Engineer: A phenylalanine sits in a loop of our target, an HD domain-containing protein from unclassified Straboviridae, and a nanobody is modelled around it. Both chains are numbered sequentially.

Target: MNPLLAKALGHVEEIHKDDKYGENPYMYHINNVYRRVALGAFHVPDEILIKVCILALYHDAYEDHSNKVNLDWFAMTYGEDLKNSLLAISFNKGHETREEYYQRVEKDYYASFVKYHDAKENAFNCYVEGNTEREKYYQAIVERFENCALNVYAPT

Starting nanobody: QVQLVETGGGLVQAGGSLRLSCAASGNIDSSFHVGWYRQAPGKQRELVAAILFETLIVYADSVQGRFTISRDNAKNAVYLQMNSLTPEDTAVYFCNARKSVRSLWGGAPIYWGQGTQVTVSS

Predicted complex (target, then binder):
């Protein structure tokens, strides 16, 4: 396994150890988003692929547990660009609107792709559960992000 | 240079199974990301199964639980076991291999097979 991915996986397992996604451990959700991102970015260079996979693993860590994610350490470990993407994908509840948040995410190269797959995973879970209203909510997010840079990436 | 050749396609009834094989002329060890794509008539090619970073196995939603990707480094081969086939699985299946590189250089070589036809009748 890639050493940075192994480090990220172990860290987010600890961060989310007491969290739940419905009736499942939260890592169920994290792993499914990670698998979607890895599959969807299979065709891109490893440098990009590794970074979007790391971001997929951490995508809720700062939003839910900011005290467990040292941003200086994160930047030193994974790069300044990925720290900026982590901040971009982390909704700042009470301090911004959802539209402000989506506009920020749309402009970030890594965050927009991870948000697309996060929304797809949530929509799929809502479909399986028969929750049509929440499925429609997440499907709108899927449509908003479907033309993000990595979805339209053409390797040269 | 690596050449990939797919075998094992054919005609099968719905509910049946097929095992696709991808033989490489060059060495495709664990440092390669490998995958199976399929392309149905009039549709875009889609990745259905892959092995990345030596150990990460991923599947498209449409095949999860029915298909199994594997590799045998001693035989320099990649496999796709396809169970519970339906007519929607009818497609040309392509093997793909790409070397995992840590370099800041440009992209690693990407290798494609010629494809093997899988036809699932109702």
């Amino acid at each position: 396994m890639n050493p940075l991915l192994a480090k990220a996986l172990g860290h987010v397992e600890e961060i989310h150890k007491d969290d739940k996604y419905g009736e499942n451990p939260y890592m169920y959700h994290i792993n499914n988003v990670y698998r979607r991102v890895a599959l969807g970015a299979f065709h891109v260079p490893d440098e990009i692929l590794i970074k979007v996979c790391i971001l997929a693993l951490y995508h809720d860590a700062y939003e839910d547990h900011s005290n467990k994610v040292n941003l200086d350490w994160f930047a030193m470990t994974y790069g300044e660009d990925l720290k900026n993407s982590l901040l971009a994908i982390s909704f700042n509840k009470g301090h911004e609107t959802r539209e402000e948040y989506y506009q920020r995410v749309e402009k970030d190269y890594y965050a927009s792709f991870v948000k697309y797959h996060d929304a797809k995973e949530n929509a799929f879970n809502c479909y399986v559960e028969g929750n049509t209203e929440r499925e429609k909510y997440y499907q709108a997010i899927v449509e908003r992000f479907e033309n993000c840079a990595l979805n339209v990436y053409a390797p040269t | 240079q690596v050449q990939l050749v797919e075998t094992g396609g054919g005609l099968v009834q719905a509910g049946g199974s097929l095992r696709l094989s991808c033989a490489a002329s060059g060495n495709i060890d664990s440092s390669f990301h490998v995958g199976w794509y399929r392309q149905a008539p009039g549709k875009q090619r889609e990745l259905v199964a892959a092995i990345l970073f030596e150990t990460l196995i991923v599947y498209a939603d449409s095949v999860q639980g029915r298909f199994t990707i594997s590799r045998d480094n001693a035989k320099n081969a990649v496999y796709l076991q396809m169970n519970s086939l339906t007519p929607e699985d009818t497609a040309v299946y392509f093997c793909n291999a790409r070397k995992s590189v840590r370099s800041l250089w440009g992209g690693a070589p990407i290798y494609w097979g010629q494809g093997t036809q899988v036809t699932v009748s109702s």

Analyst: That is the target's Phe42, surrounded by the binder's His33, Tyr37, Leu47, Ala50 and Leu52. Nearby, target Asp46 pairs with binder His33, Arg98 and Ser100. All structures and binding effects here come from computation, not measurement.

Engineer: Quick sanity check on V58D in the binder: predicted gain, loss, or wash?

Analyst: A large loss. Val58 in CDR2 rests against the target's Arg35 and Leu39, and the mutant has no reliable pose. Aspartate could in principle pair with the arginine, but placing a charge against leucine probably costs more.

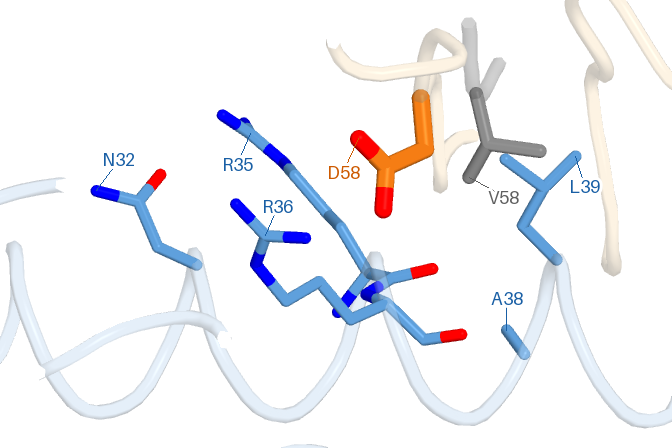
V58D near target Arg35 and Leu39, with the old side chain gray, the new one orange and target residues blue. Dashes in these pictures mark polar contacts in a single prediction; only those that persist from model to model count as bonds in the text.

Engineer: Tell me plainly whether S100E helps or harms binding.

Analyst: It is predicted to harm it badly. Ser100 in CDR3 hydrogen-bonds to target Asp46, and with glutamate no convincing complex forms. A longer, negative side chain would likely crowd and repel that aspartate.

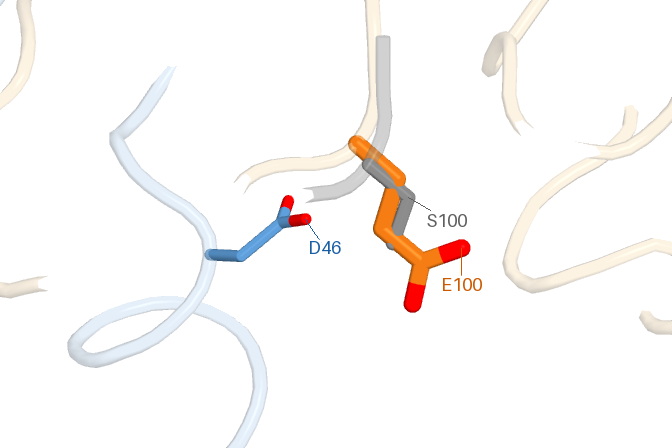
S100E beside target Asp46.

Engineer: If L52Y were adopted, would it be worth keeping?

Analyst: No, predicted binding declines sharply. Leu52 in CDR2 nestles against target Phe42 and Leu49, whereas the tyrosine mutant cannot be placed with confidence. This greasy spot may lack room for a ring and its hydroxyl.

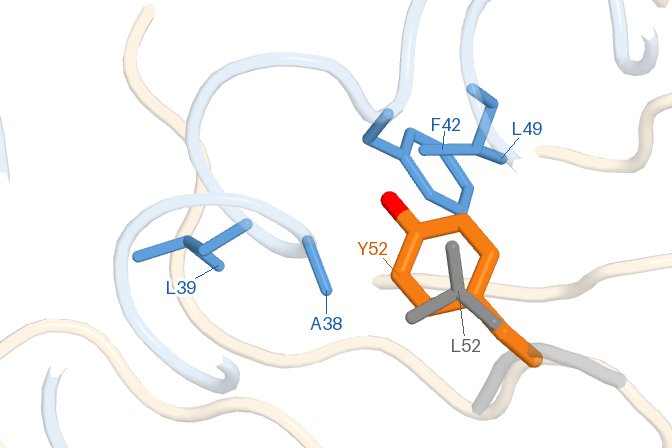
L52Y laid onto the earlier pose, near target Phe42 and Leu49.

Engineer: Does R102Y weaken or strengthen the association?

Analyst: It strengthens it in the prediction. Arg102 in CDR3 has no steady partner, while tyrosine lies against Glu47 and Ile50 on a target helix. Added packing could help, as could removing an unpaired charge. This becomes the best design so far.

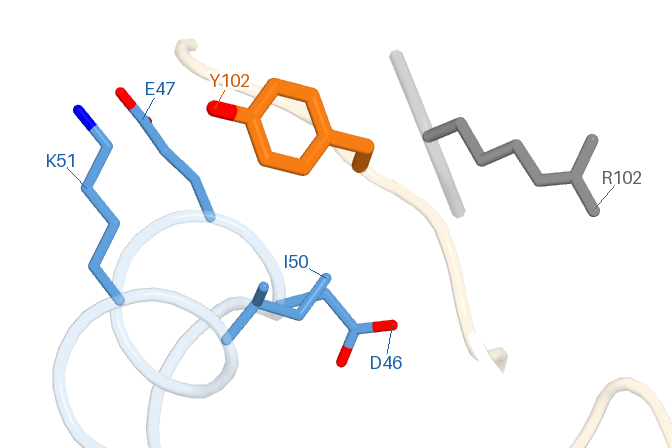
R102Y near target Asp46, Glu47, Ile50 and Lys51.

Engineer: Suppose A108V and I110Q were both present. Would this be a poorer binder?

Analyst: No, a better one is predicted. In CDR3, Ala108 has no lasting contact, but the larger valine reaches target Pro45, a plausible hydrophobic gain. Position 110 makes no steady contact either way. The binder's Phe53 also picks up target Asn2 and Asp46, and its Arg98 settles against Phe42. Neither substitution can take sole credit, and both join R102Y in the best design so far.

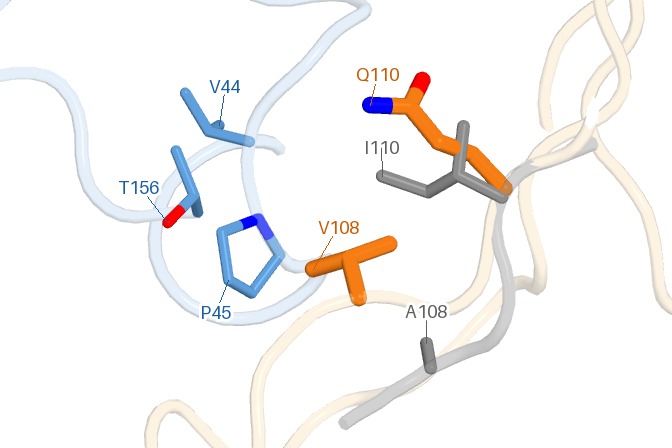
A108V and I110Q, with target Val44, Pro45 and Thr156.

Engineer: A quick check on R98S: gain, loss, or wash?

Analyst: A large predicted loss. Arg98 in CDR3 forms a salt bridge with target Asp46, hydrogen-bonds to the backbone of Phe42 and Val44, and leans on Phe42 and His43. The serine mutant has no dependable pose, presumably because a short, neutral side chain cannot span those partners.

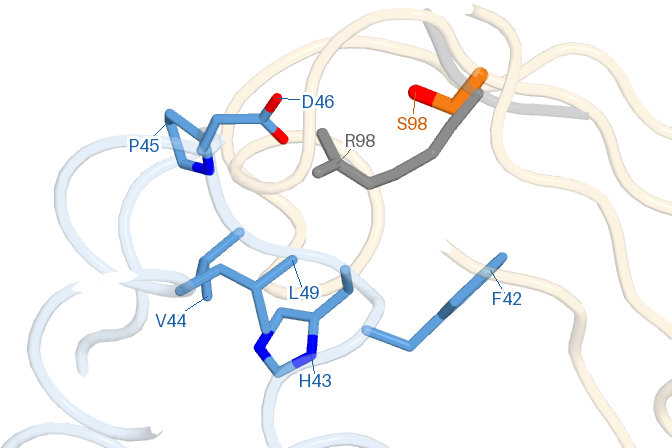
R98S laid onto the earlier pose, beside the target stretch from Phe42 to Asp46.

Engineer: Plainly, does G107P help or harm?

Analyst: Neither, really, by the prediction. This CDR3 position has no steady target contact as glycine or proline, though binder Phe53 loses its touch on Asp46. The loop seems to tolerate a stiffer backbone here. Gly107 stays.

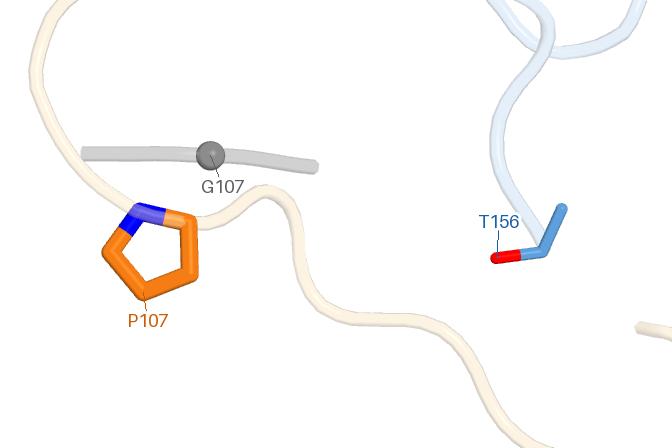
G107P near target Thr156.

Engineer: Would V101T be worth keeping for binding purposes?

Analyst: Not especially; predicted binding barely changes. Val101 in CDR3 hydrogen-bonds to target Asp46 backbone to backbone, and threonine does the same. A similarly shaped side chain would be expected to preserve that bond. Valine stays.

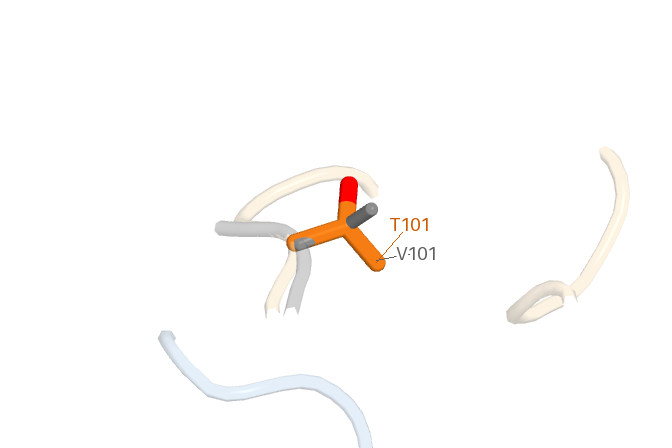
V101T, with no target residue close enough to be drawn.

Engineer: Does S100V with G107P weaken or strengthen the association?

Analyst: It weakens it, as modelled. Valine lacks serine's hydroxyl and only grazes target Asp46, while Pro107 still has no steady partner. Binder Val101 gains a backbone hydrogen bond to Asp46, but Phe53 loses Asn2 and Asp46, and Arg98 no longer packs against Phe42. Since G107P alone is neutral, S100V is the likely cause. Neither is kept.

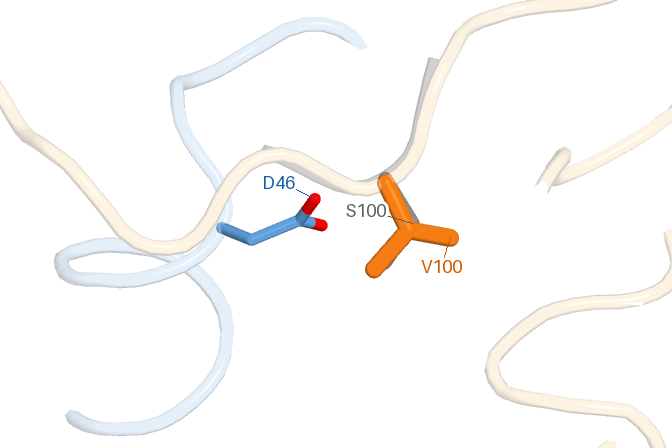
S100V beside target Asp46.

Engineer: Suppose we had H33Y and T55Y. Would binding be poorer?

Analyst: Yes, far poorer in the prediction, with no trustworthy pose. His33 in CDR1 touches target Phe42 and hydrogen-bonds to Asp46, while Thr55 in CDR2 merely brushes Met1. Tyrosine may be too bulky at position 33, but the two effects cannot be separated.

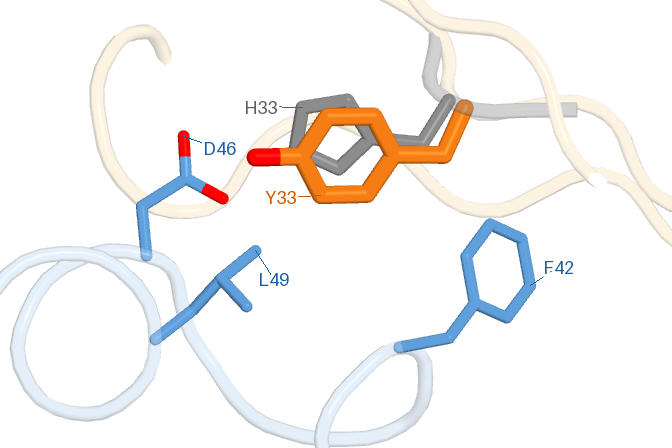
H33Y laid onto the earlier pose, near target Phe42, Asp46 and Leu49.

Engineer: Sanity check on H33K with Y59M: gain, loss, or wash?

Analyst: A predicted wash. Lysine keeps the contact with target Phe42, turns histidine's hydrogen bond to Asp46 into a salt bridge, and bonds to the backbone of Phe42 and Val44. Position 59 in CDR2 only skims Leu39 either way. Binder Leu52 gains Ala38 and Phe53 gains Cys53, but Phe53 loses Asn2 and Asp46, and Arg98 gives up its bond to the Phe42 backbone. The gains and losses may cancel, and neither substitution is adopted.

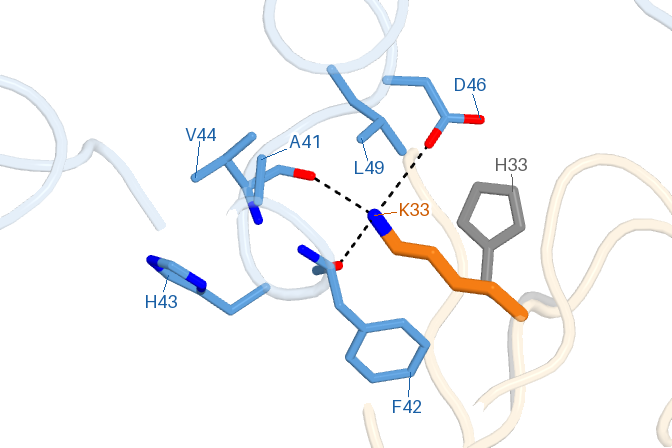
H33K near target Phe42, Val44 and Asp46.

Engineer: Tell me whether F53S with S103N helps or harms.

Analyst: It harms predicted binding severely, leaving no credible pose. Phe53 in CDR2 covers target Asn2, Leu5, Asp46, Leu49 and Ile50, whereas Ser103 in CDR3 hardly reaches Pro45. Stripping the ring from that largely hydrophobic patch is the likelier explanation, though it is not isolated.

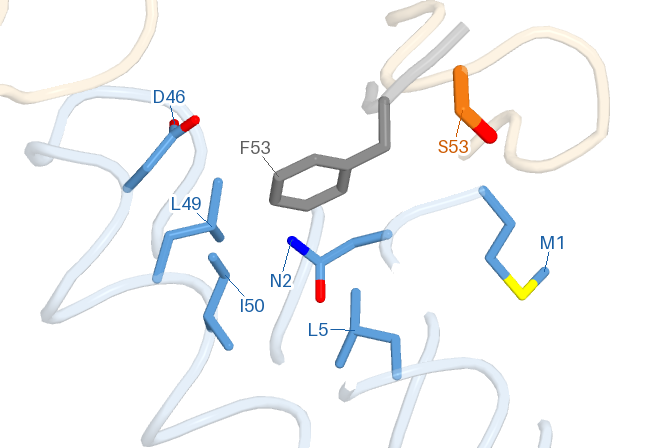
F53S laid onto the earlier pose, near target Leu5, Leu49 and Ile50.

Engineer: If A50K and S100N were adopted, would they be worth keeping?

Analyst: No, computed binding falls steeply and the pose becomes uncertain. Ala50 in CDR2 sits against target Phe42, where a long, charged lysine probably fits poorly. Asparagine can hydrogen-bond, but may not meet Asp46 as Ser100 does. Either could be responsible.

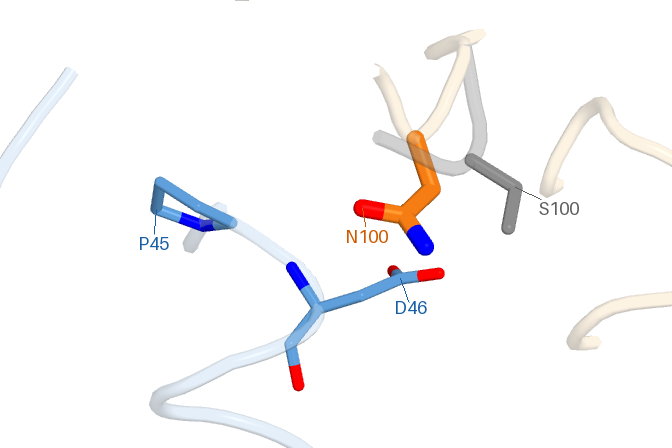
S100N laid onto the earlier pose, near target Pro45 and Asp46.

Engineer: Do G35R and S100E together weaken or strengthen the association?

Analyst: They weaken it greatly in the model, which finds no reliable pose. Gly35 in CDR1 just reaches target Phe42, so arginine might crowd it. But S100E, which replaces the serine bonded to Asp46, is already very damaging alone, so this says little about G35R.

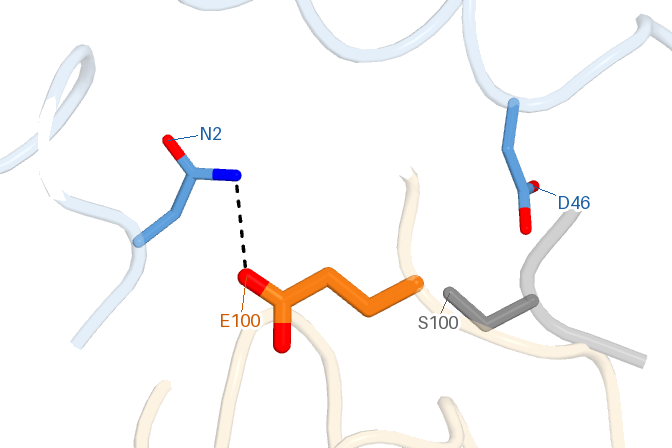
S100E with target Asn2 and Asp46.

Engineer: Suppose Y102Q were present. Would this become a poorer binder?

Analyst: No, it is predicted to be about as good as before. Tyr102 now lies against target Asp46, Glu47 and Ile50, while glutamine only brushes the two acids. Binder His33 gains packing on Asp46, but Phe53 loses Asp46, Arg98 loses His43 and Leu104 loses Ile48. The contacts don't explain the tie. Perhaps the earlier gain owes more to removing arginine than to adding a ring. Tyrosine stays.

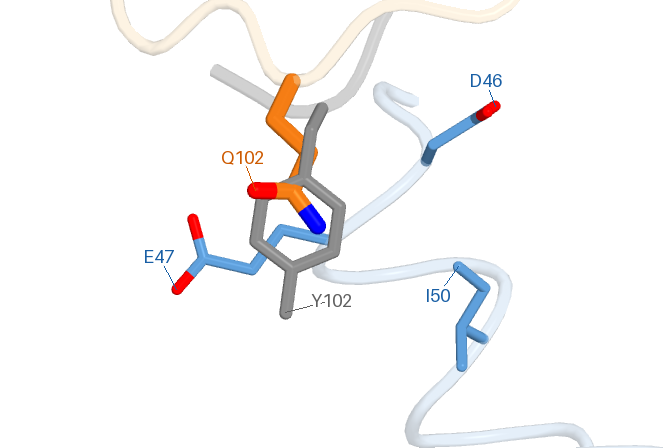
Y102Q near target Asp46, Glu47 and Ile50.

Engineer: Quick check on F53D with L56P: gain, loss, or wash?

Analyst: A large predicted loss, with no convincing complex. Aspartate would replace Phe53 with a charge beside target Leu5, Leu49, Ile50 and the like-charged Asp46. Proline would replace Leu56, which rests on target Tyr34, and might distort CDR2. Their shares are unknown.

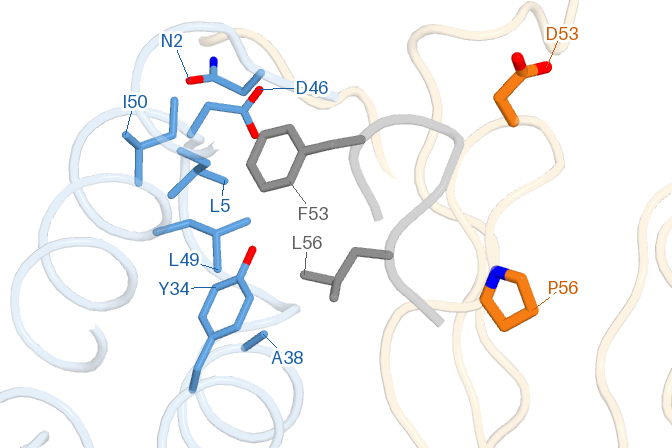
F53D and L56P laid onto the earlier pose, near target Leu5, Tyr34, Asp46, Leu49 and Ile50.

Engineer: Which design comes out best overall?

Analyst: The one carrying R102Y, A108V and I110Q. It is predicted to bind far better than the start, with a confidently modelled interface.

Final nanobody: QVQLVETGGGLVQAGGSLRLSCAASGNIDSSFHVGWYRQAPGKQRELVAAILFETLIVYADSVQGRFTISRDNAKNAVYLQMNSLTPEDTAVYFCNARKSVYSLWGGVPQYWGQGTQVTVSS

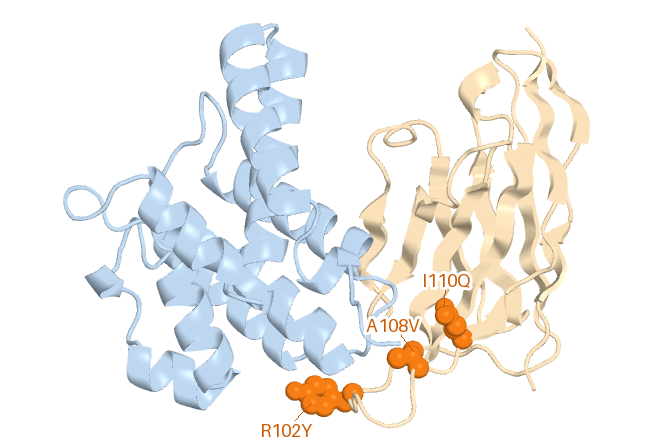
The final complex, with the target pale blue, the binder pale orange and side chains that differ from the start as orange spheres.

Engineer: So what does this target want from a binder?

Analyst: The predictions favor a snug, mostly hydrophobic pocket for its Phe42, made from binder Tyr37, Leu47, Ala50 and Leu52. Its Asp46 wants hydrogen-bond donors and positive charge: Arg98, a small Ser100, and histidine or apparently lysine at 33. Along the target's helices, they favor nonpolar cover from Val58 and, judging from paired substitutions, Phe53 and Leu56.

The gains come from CDR3 at the rim, with tyrosine or glutamine at 102 and Val108 together with Gln110. Positions 101 and 107 tolerate the changes tried. The predictions argue against acids beside Asp46 or Leu39, extra bulk around Phe42, and giving up Arg98 or the hydroxyl of Ser100.